Client: The target is a family 3 extracellular solute-binding protein from an unclassified Methylobacterium.

Target sequence: MPVDATRRQVIDFGPGYYDLESTYLVSAGAGITNVAQVDRPGLRVLAIDGTTTLRASARTLTHTQPVAVPSVAEAVARMRAGQADAFALSRDTLRPVVPQVPGSRIVAGGFQQTQVAVAIPKGRPAALARVTAWLDGAKRTGVVRRIFDARGFRDDAVAR

Starting minibinder: ESPFGRIDEEDVRQAAEAGNSLESVIEFGRRRLKRLEKKTKGVERAQVKKALIIFEAIMDEALK

Predicted complex (target, then binder):
């Protein structure tokens, strides 16, 4: 379950197990290597309509704004046509998009971090302690990394 | 703001109805991700599905 303050009011969280980072894929020739460099006048930013990523991009950009598109395919089409400079999405979802937009890159850093953690009902301190102790140990010993690799997620971030 | 949407009354009800065993707590966590998957679409649904696959594999390992 993605962690946030509103959910925490009605449920508890064990440790995180998977990190989601919202960032940008940028076109070749944009001269952009980090997330902060995207926020400049005239930079044409795409994001997918109805997504948390669109809303977070819109909140964090001050010199430009994202334009909503209906799909990854539409974003790719515009990027390939030279009609946009950047595409906001999670790093994990952008990674397979890179080869679809020749010369593109995913920038360093992100504009939103979302931790995915074990959702636990409130009032279960013994269960929370067991899950926490086990999962912290499993992260330290590489068990969680092994699970990711066995599922084909070896480039994806285990939560710290 | 809540990533992938806001909590709802079902999240509150499921938290109140969960049992006290480790297995019941794991089932609660599974149902929350399945509900979030149902409420999401496109790329966000795919991310929730991935989070659920990883959750299930981790919890199966924990129960060994």
């Amino acid at each position: 379950m993605p962690v946030d303050a509103t959910r925490r009011q009605v449920i508890d969280f064990g440790p995180g197990y998977y990190d989601l980072e919202s960032t940008y894929l940028v076109s070749a020739g944009a001269g952009i290597t980090n997330v902060a460099q995207v926020d400049r006048p005239g930079l044409r930013v795409l994001a997918i309509d109805g997504t948390t990523t669109l809303r977070a991009s819109a909140r964090t950009l001050t010199h430009t704004q994202p334009v909503a598109v209906p799909s990854v395919a539409e974003a790719v089409a515009r990027m390939r046509a030279g009609q946009a400079d950047a595409f906001a999405l999670s790093r994990d979802t952008l990674r397979p998009v890179v080869p679809q937009v020749p010369g593109s890159r995913i920038v360093a850093g992100g504009f939103q971090q979302t931790q995915v953690a074990v959702a636990i009902p409130k009032g279960r301190p013994a269960a929370l302690a067991r899950v926490t102790a086990w999962l912290d140990g499993a992260k330290r010993t590489g068990v969680v990394r092994r699970i990711f690799d066995a599922r084909g997620f070896r480039d994806d971030a285990v939560a710290r | 703001e809540s990533p992938f949407g806001r909590i709802d009354e079902e999240d509150v009800r499921q938290a109140a109805e969960a049992g006290n065993s480790l297995e019941s707590v794991i089932e609660f966590g599974r149902r929350r991700l399945k509900r979030l998957e149902k409420k999401t679409k496109g790329v966000e649904r795919a991310q929730v599905k991935k989070a659920l696959i990883i959750f299930e594999a981790i919890m199966d390992e924990a129960l060994k």

Consultant: Every structure and outcome here is a computed prediction, with no laboratory measurement behind it.

Client: The first round gives the binder tyrosine in place of both Pro3 and Val25. Loop residue Pro3 touches target Pro2, Asp4, Arg7 and Thr114; Val25, in helix 2, meets target Ile120, Pro121 and Ala127. What happens to predicted affinity?

Consultant: It falls, so the start remains the parent sequence. Binder Tyr3 trades target Asp4 for Leu20, Thr52 and Gln112, while Tyr25 loses target Ile120. A ring may be too bulky at 25, but either change could be responsible.

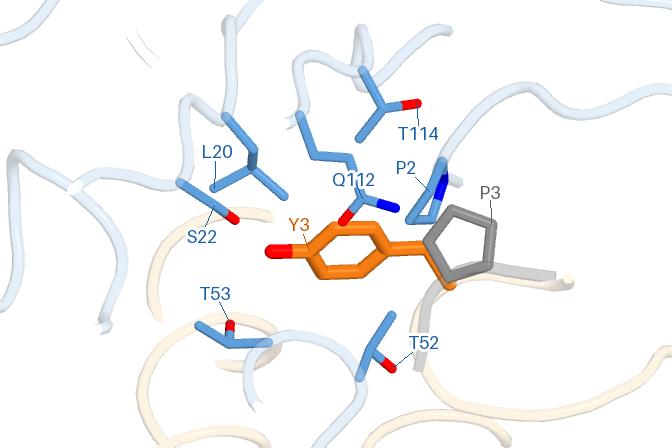
Tyrosine (orange) in place of Pro3 (gray), with target residues in blue, including Pro2, Leu20 and Thr114. Only one of the repeated predictions is pictured each time, with dashes for its possible hydrogen bonds; the text counts only contacts that most of the models share.

Client: Next, helix 3 takes leucine in place of both Ile54 and Ala62. Ile54 sits among target Tyr17, Tyr18, Phe148 and Phe153, and Ala62 against target Trp134. How would you classify this variant?

Consultant: As affinity-enhancing in the model, and it becomes the parent sequence. Leu54 keeps the same aromatic neighbours, while Leu62 adds target Val131. Better hydrophobic packing is a plausible reason, though neither change is tested alone.

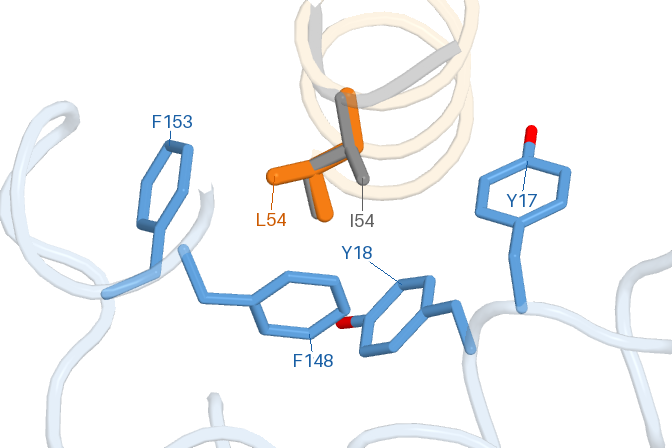
Leucine in place of Ile54, among target Tyr17, Tyr18, Phe148 and Phe153.

Client: Can valine in place of Ile7, with arginine in place of Glu17, out-bind that parent sequence? Loop residue Ile7 touches target Arg7, Val10 and Ile11; Glu17, in helix 1, only grazes target Arg124.

Consultant: No, a tie is predicted, so neither is kept. Val7 exchanges target Ile11 for Thr6, perhaps an even trade, and Arg17 finds no lasting partner.

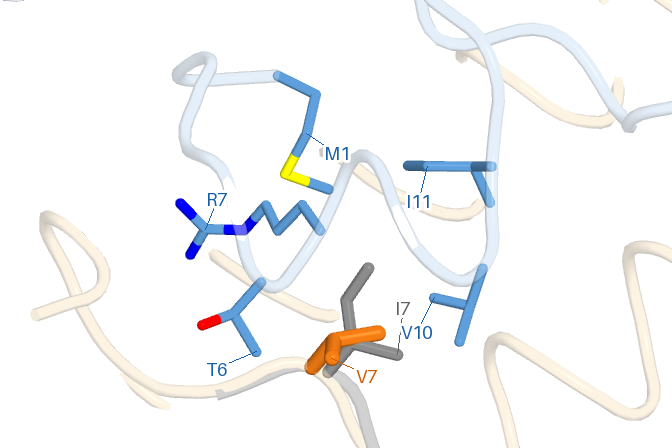
Valine in place of Ile7, near target Thr6, Arg7, Val10 and Ile11.

Client: How does affinity respond to arginine in place of Glu44 and asparagine in place of Leu62? In helix 3, Glu44 touches target Thr51 and hydrogen-bonds to Thr52; Leu62 covers target Val131 and Trp134.

Consultant: Predicted affinity drops, and both are discarded. Arg44 disengages, while Asn62 hydrogen-bonds to target Trp134 but loses Val131. An amide may suit that hydrophobic patch poorly, although the charge reversal could also contribute.

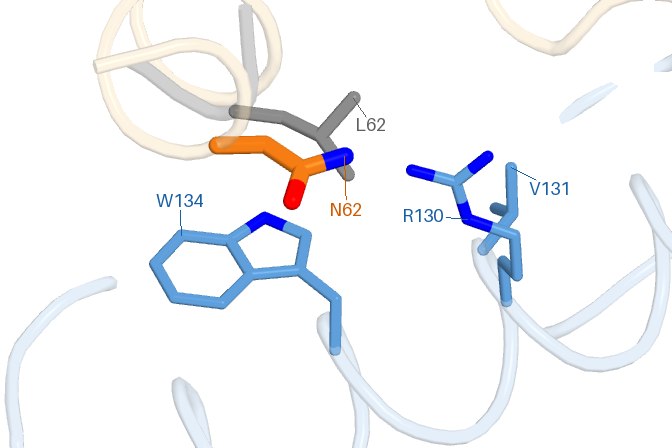
Asparagine in place of Leu62, beside target Arg130, Val131 and Trp134.

Client: How would you class tyrosine in place of Phe55, a helix 3 residue resting on target Tyr17 and Val118?

Consultant: Neutral by prediction, so Phe55 stays. Tyrosine keeps both contacts, suggesting that the ring does the work and the hydroxyl adds little.

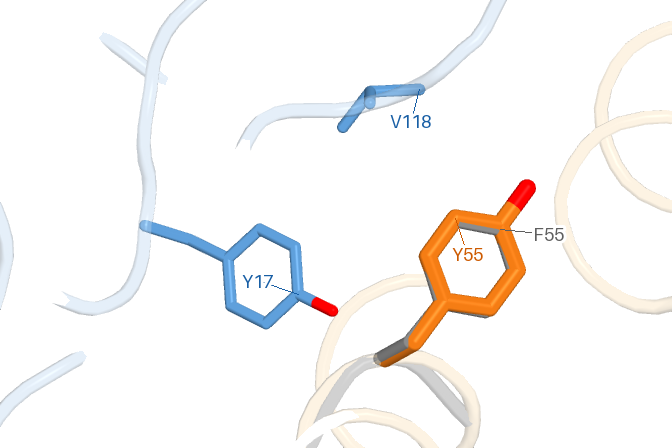
Tyrosine in place of Phe55, beside target Tyr17 and Val118.

Client: Can asparagine in place of Glu44, the partner of target Thr51 and Thr52, beat the parent sequence?

Consultant: No, it ties in the model and is set aside. Asn44 holds neither threonine, so those contacts appear dispensable, or are offset as binder Phe4 and Ile7 gain others.

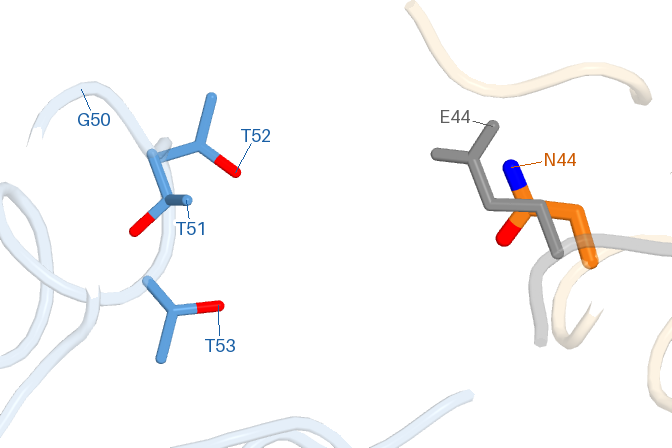
Asparagine in place of Glu44, near target Thr51 and Thr52.

Client: And what does tyrosine in place of Glu44 do, opposite the same threonines?

Consultant: Predicted affinity holds steady, and Glu44 remains. Tyr44 preserves the hydrogen bonds to target Thr52 but leaves Thr51. Since keeping and losing those bonds give similar results, this position seems tolerant.

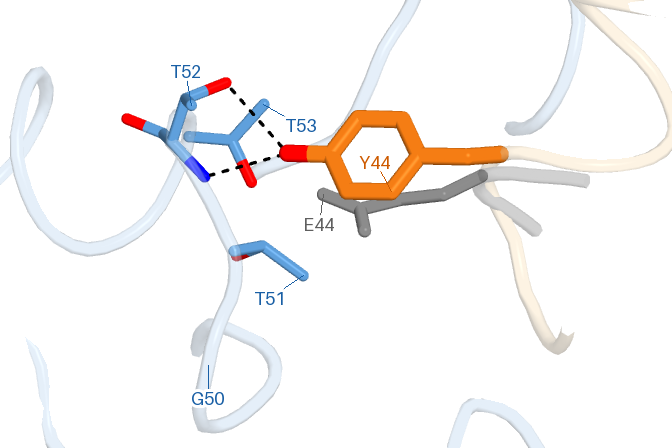
Tyrosine in place of Glu44, near target Thr51 and Thr52.

Client: Binder Asn20, in a loop, hydrogen-bonds to target Arg124, and Leu22, in helix 2, leans on target Arg130. How do you classify aspartate in place of Asn20 with proline in place of Leu22?

Consultant: As affinity-reducing in the prediction, so both are dropped. Asp20 forms a salt bridge with target Arg124 and Pro22 still meets Arg130, but binder Val25 loses its Arg124 contact. Proline's rigid backbone might disturb the local fit, though the contacts don't settle the cause.

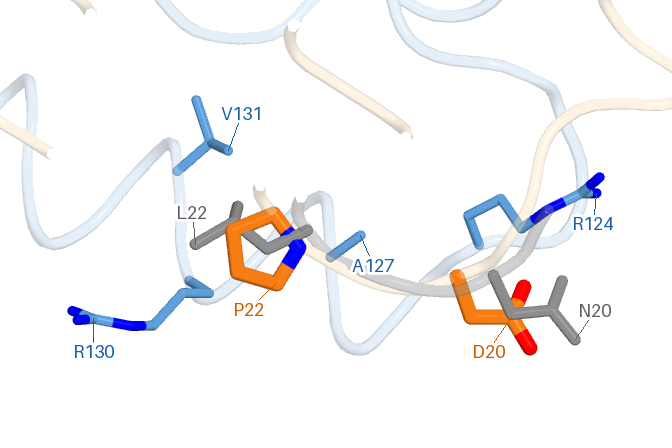
Aspartate in place of Asn20 and proline in place of Leu22, near target Arg124 and Arg130.

Client: Can isoleucine in place of Leu22, against target Arg130, out-bind the parent sequence?

Consultant: No, the computed result is level, and Leu22 stays. Ile22 keeps that contact and adds target Ala127, probably offering much the same hydrophobic surface.

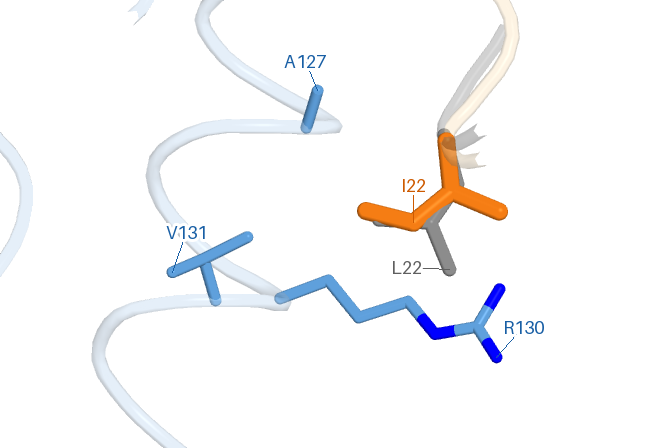
Isoleucine in place of Leu22, beside target Ala127, Arg130 and Val131.

Client: What follows from tryptophan in place of Ala18 plus asparagine in place of Glu44? Loop residue Ala18 touches target Pro121 and bonds to Arg124 through its backbone; Glu44 meets target Thr51 and Thr52.

Consultant: Predicted affinity falls, and the pair is rejected. Neither new residue holds a stable contact. Asn44 is neutral alone, which points to Trp18, probably too large for the space alanine occupies.

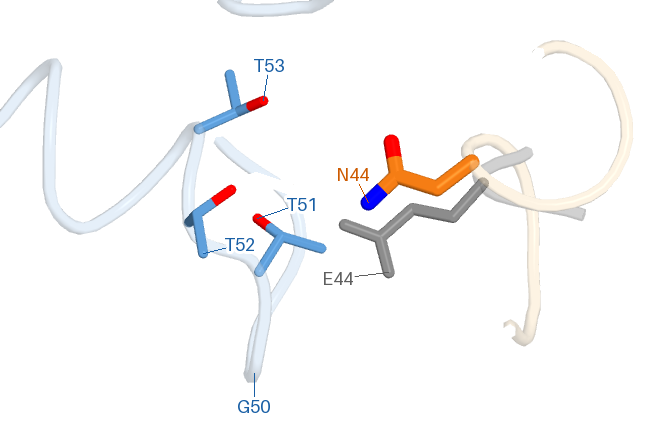
Asparagine in place of Glu44, with target Gly50 through Thr53.

Client: How would you class phenylalanine in place of Val25 with glutamine in place of Arg32? Along helix 2, Val25 contacts target Ile120, Pro121, Arg124 and Ala127, and Arg32 contacts target Met1 and Ala119.

Consultant: The model makes it affinity-reducing, so neither carries forward. Phe25 loses target Ile120, and Gln32 loses target Ala119. This echoes Tyr25 and suggests that rings fit badly there, but again a second change clouds the attribution.

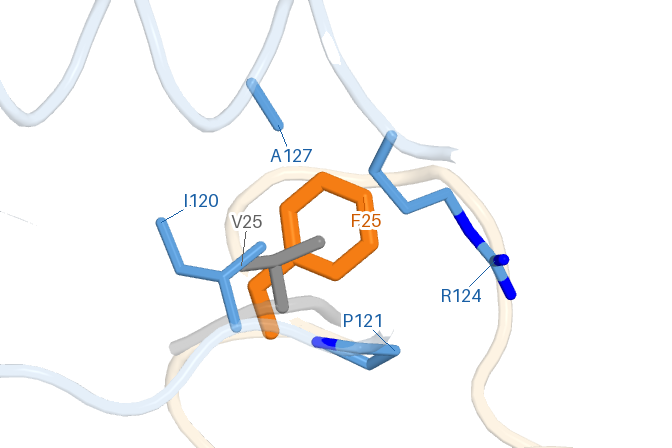
Phenylalanine in place of Val25, near target Ile120, Pro121, Arg124 and Ala127.

Client: Can phenylalanine in place of Leu22 and methionine in place of Phe28 beat the parent sequence? Leu22 touches target Arg130, while Phe28, also in helix 2, nestles among target Ile11, Ala119, Ile120 and Pro121.

Consultant: No, the variant is predicted to fall short and is dropped. Phe22 adds target Ala127 and Val131, but Met28 merely brushes Pro121. Losing the ring's broad packing at 28 is the likelier cost.

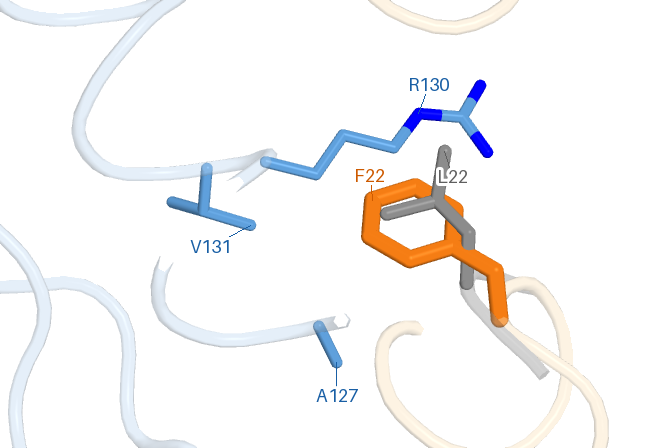
Phenylalanine in place of Leu22, beside target Ala127, Arg130 and Val131.

Client: What happens with glycine in place of Phe4? That loop residue lies against target Pro2 and Leu20, with a backbone hydrogen bond to Thr52.

Consultant: Predicted affinity is about unchanged, and Phe4 is retained. Gly4 has no persistent contact, while binder Val43 picks up target Leu89 and Thr93. Such adjustments may compensate for the missing ring.

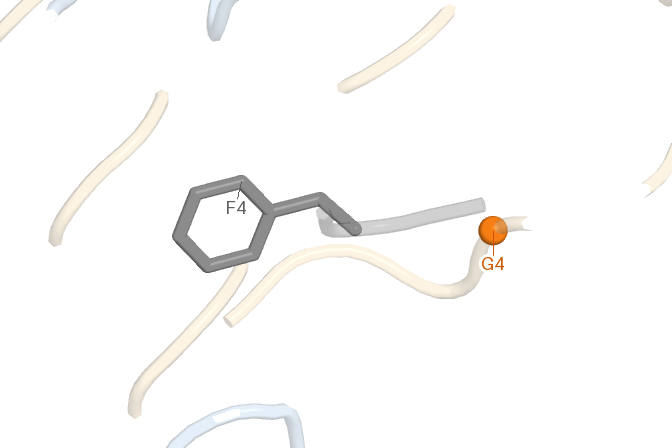
Glycine in place of Phe4, with the old binder laid onto the new pose and no target residue close enough to draw.

Client: How do you classify tyrosine in place of Asn20 with valine in place of Leu62? Asn20 hydrogen-bonds to target Arg124, and Leu62 spans target Val131 and Trp134.

Consultant: Neutral in the model, so neither is adopted. Tyr20 rests against target Arg124, while the backbone of binder Gly19 gains a hydrogen bond to it. Val62 keeps only target Trp134, so the Val131 contact may be expendable or compensated here.

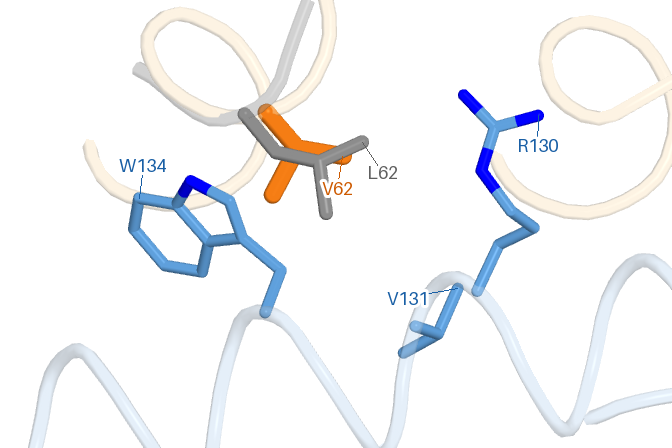
Valine in place of Leu62, near target Arg130, Val131 and Trp134.

Client: Glu1, at the binder's tip, scarcely reaches target Arg59. Can aspartate in place of Glu1 out-bind the parent sequence?

Consultant: Yes, by prediction it can, and Asp1 joins Leu54 and Leu62 in the parent sequence. It forms salt bridges with both target Arg55 and Arg59. The shorter side chain probably positions its charge better, though neighbouring loop contacts also rearrange.

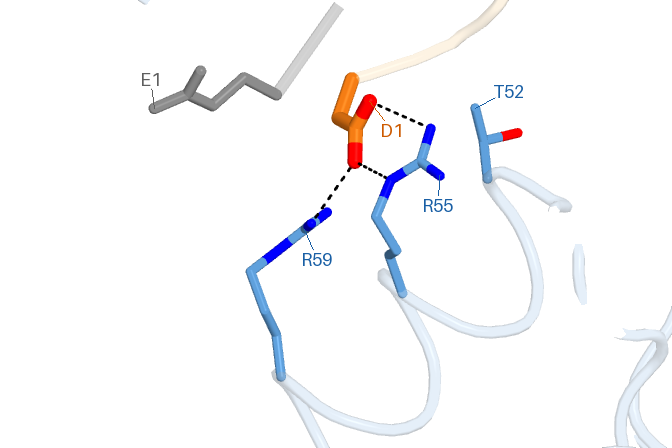
Aspartate in place of Glu1, near target Thr52, Arg55 and Arg59.

Client: Phe4 now lies against target Leu20 and Val116. What does glutamate in place of Phe4 do?

Consultant: Predicted affinity falls, so Phe4 stays. Glu4 leaves that hydrophobic pair for target Thr52, a salt bridge with Arg55 and a backbone bond to Arg7, while binder Ile7 lets go of target Arg7. Since glycine is tolerated in the earlier parent sequence, the cost may come from the charge pulling the loop aside more than from the lost ring.

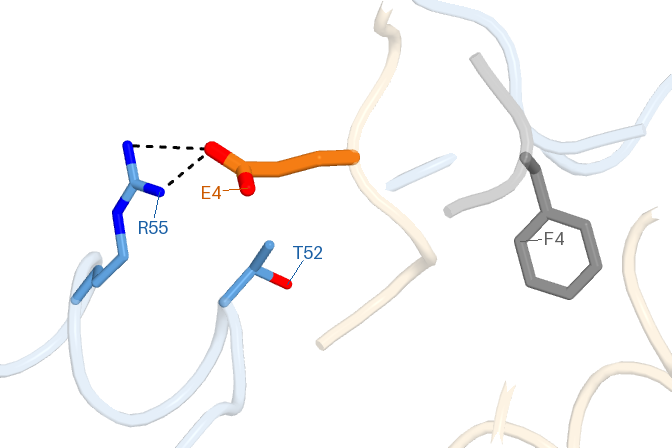
Glutamate in place of Phe4, near target Thr52 and Arg55, with the old binder laid onto the new pose.

Client: How would you class histidine in place of Asn20, which touches and hydrogen-bonds to target Arg124?

Consultant: As neutral by prediction, and Asn20 remains. His20 still touches target Arg124 but bonds to the backbone of target Gly123 instead, apparently an even exchange.

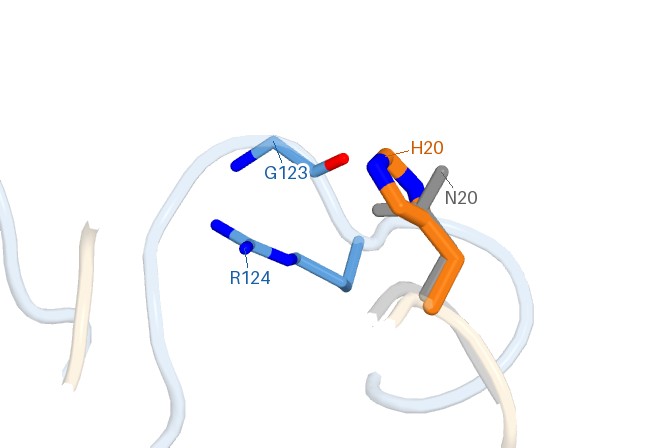
Histidine in place of Asn20, beside target Gly123 and Arg124.

Client: Can alanine in place of Gly19, with threonine in place of Val25, beat the parent sequence? Loop residue Gly19 just skims target Arg124; Val25 meets target Ile120, Pro121, Arg124 and Ala127.

Consultant: No, it falls short in the model, and both are discarded. Ala19 has no lasting partner, Thr25 keeps its neighbours and hydrogen-bonds to target Arg124, and binder Phe4 loses its packing. A hydroxyl may suit this largely nonpolar site poorly, or the loop may need glycine's flexibility.

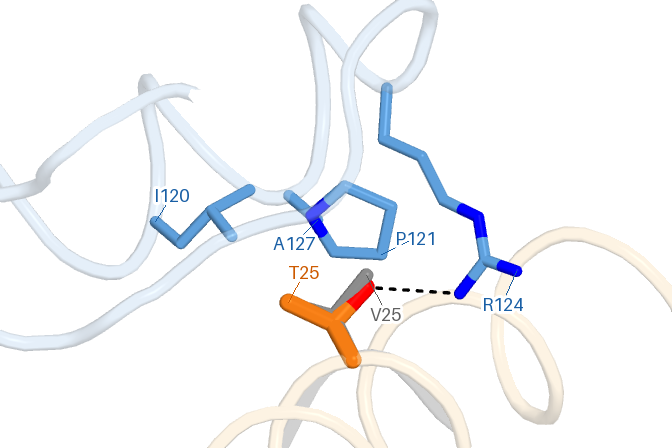
Threonine in place of Val25, among target Ile120, Pro121, Arg124 and Ala127.

Client: What results from isoleucine in place of Arg6 and tyrosine in place of Ala15? Loop residue Arg6 sits near the likewise positive target Arg55; Ala15, in helix 1, touches target Pro121 and bonds to Arg124 through its backbone.

Consultant: Predicted affinity holds steady, so neither is kept. Ile6 removes the like-charge pairing but engages nothing, and Tyr15 adds target Val10 and Lys122. The contacts don't explain why this brings no gain.

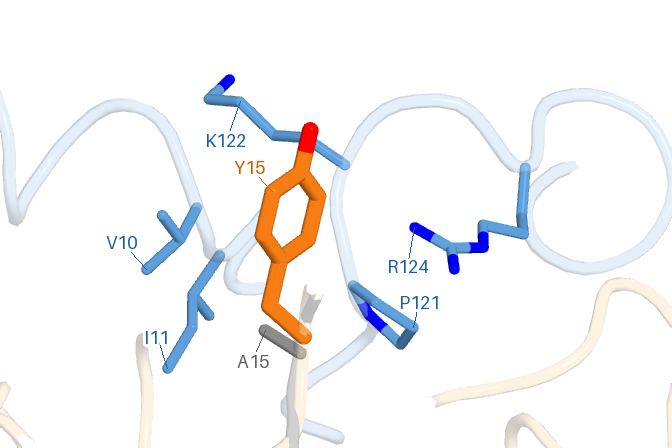
Tyrosine in place of Ala15, near target Val10, Pro121, Lys122 and Arg124.

Client: Which design is best overall?

Consultant: The one with aspartate in place of Glu1 and leucine in place of both Ile54 and Ala62. It is predicted to bind far better than the start, with a confidently modelled interface.

Final sequence: DSPFGRIDEEDVRQAAEAGNSLESVIEFGRRRLKRLEKKTKGVERAQVKKALILFEAIMDELLK

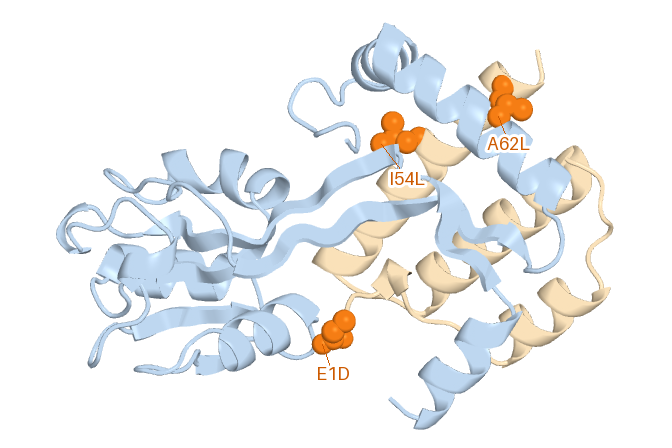
The whole final complex, with the target pale blue, the binder pale orange and the side chains of Asp1, Leu54 and Leu62 as orange spheres.

Client: What does this target want from a binder?

Consultant: The predictions favor a hydrophobic face on helix 3: Leu54 among the target's aromatic rings, phenylalanine or tyrosine at 55, and Leu62 on target Val131 and Trp134. Binder Ile58 also packs there, though it is never varied. On helix 2 they favor a small nonpolar Val25 and an aromatic Phe28 against target Ile120 and Pro121. At the tip they favor aspartate, paired with target Arg55 and Arg59.

Binder positions 20 and 44 accept several side chains without predicted gain. The predictions argue against glutamate at 4. Less certainly, because these changes come in pairs, they disfavor rings or threonine at 25, tryptophan at 18, proline at 22, methionine at 28 and asparagine at 62.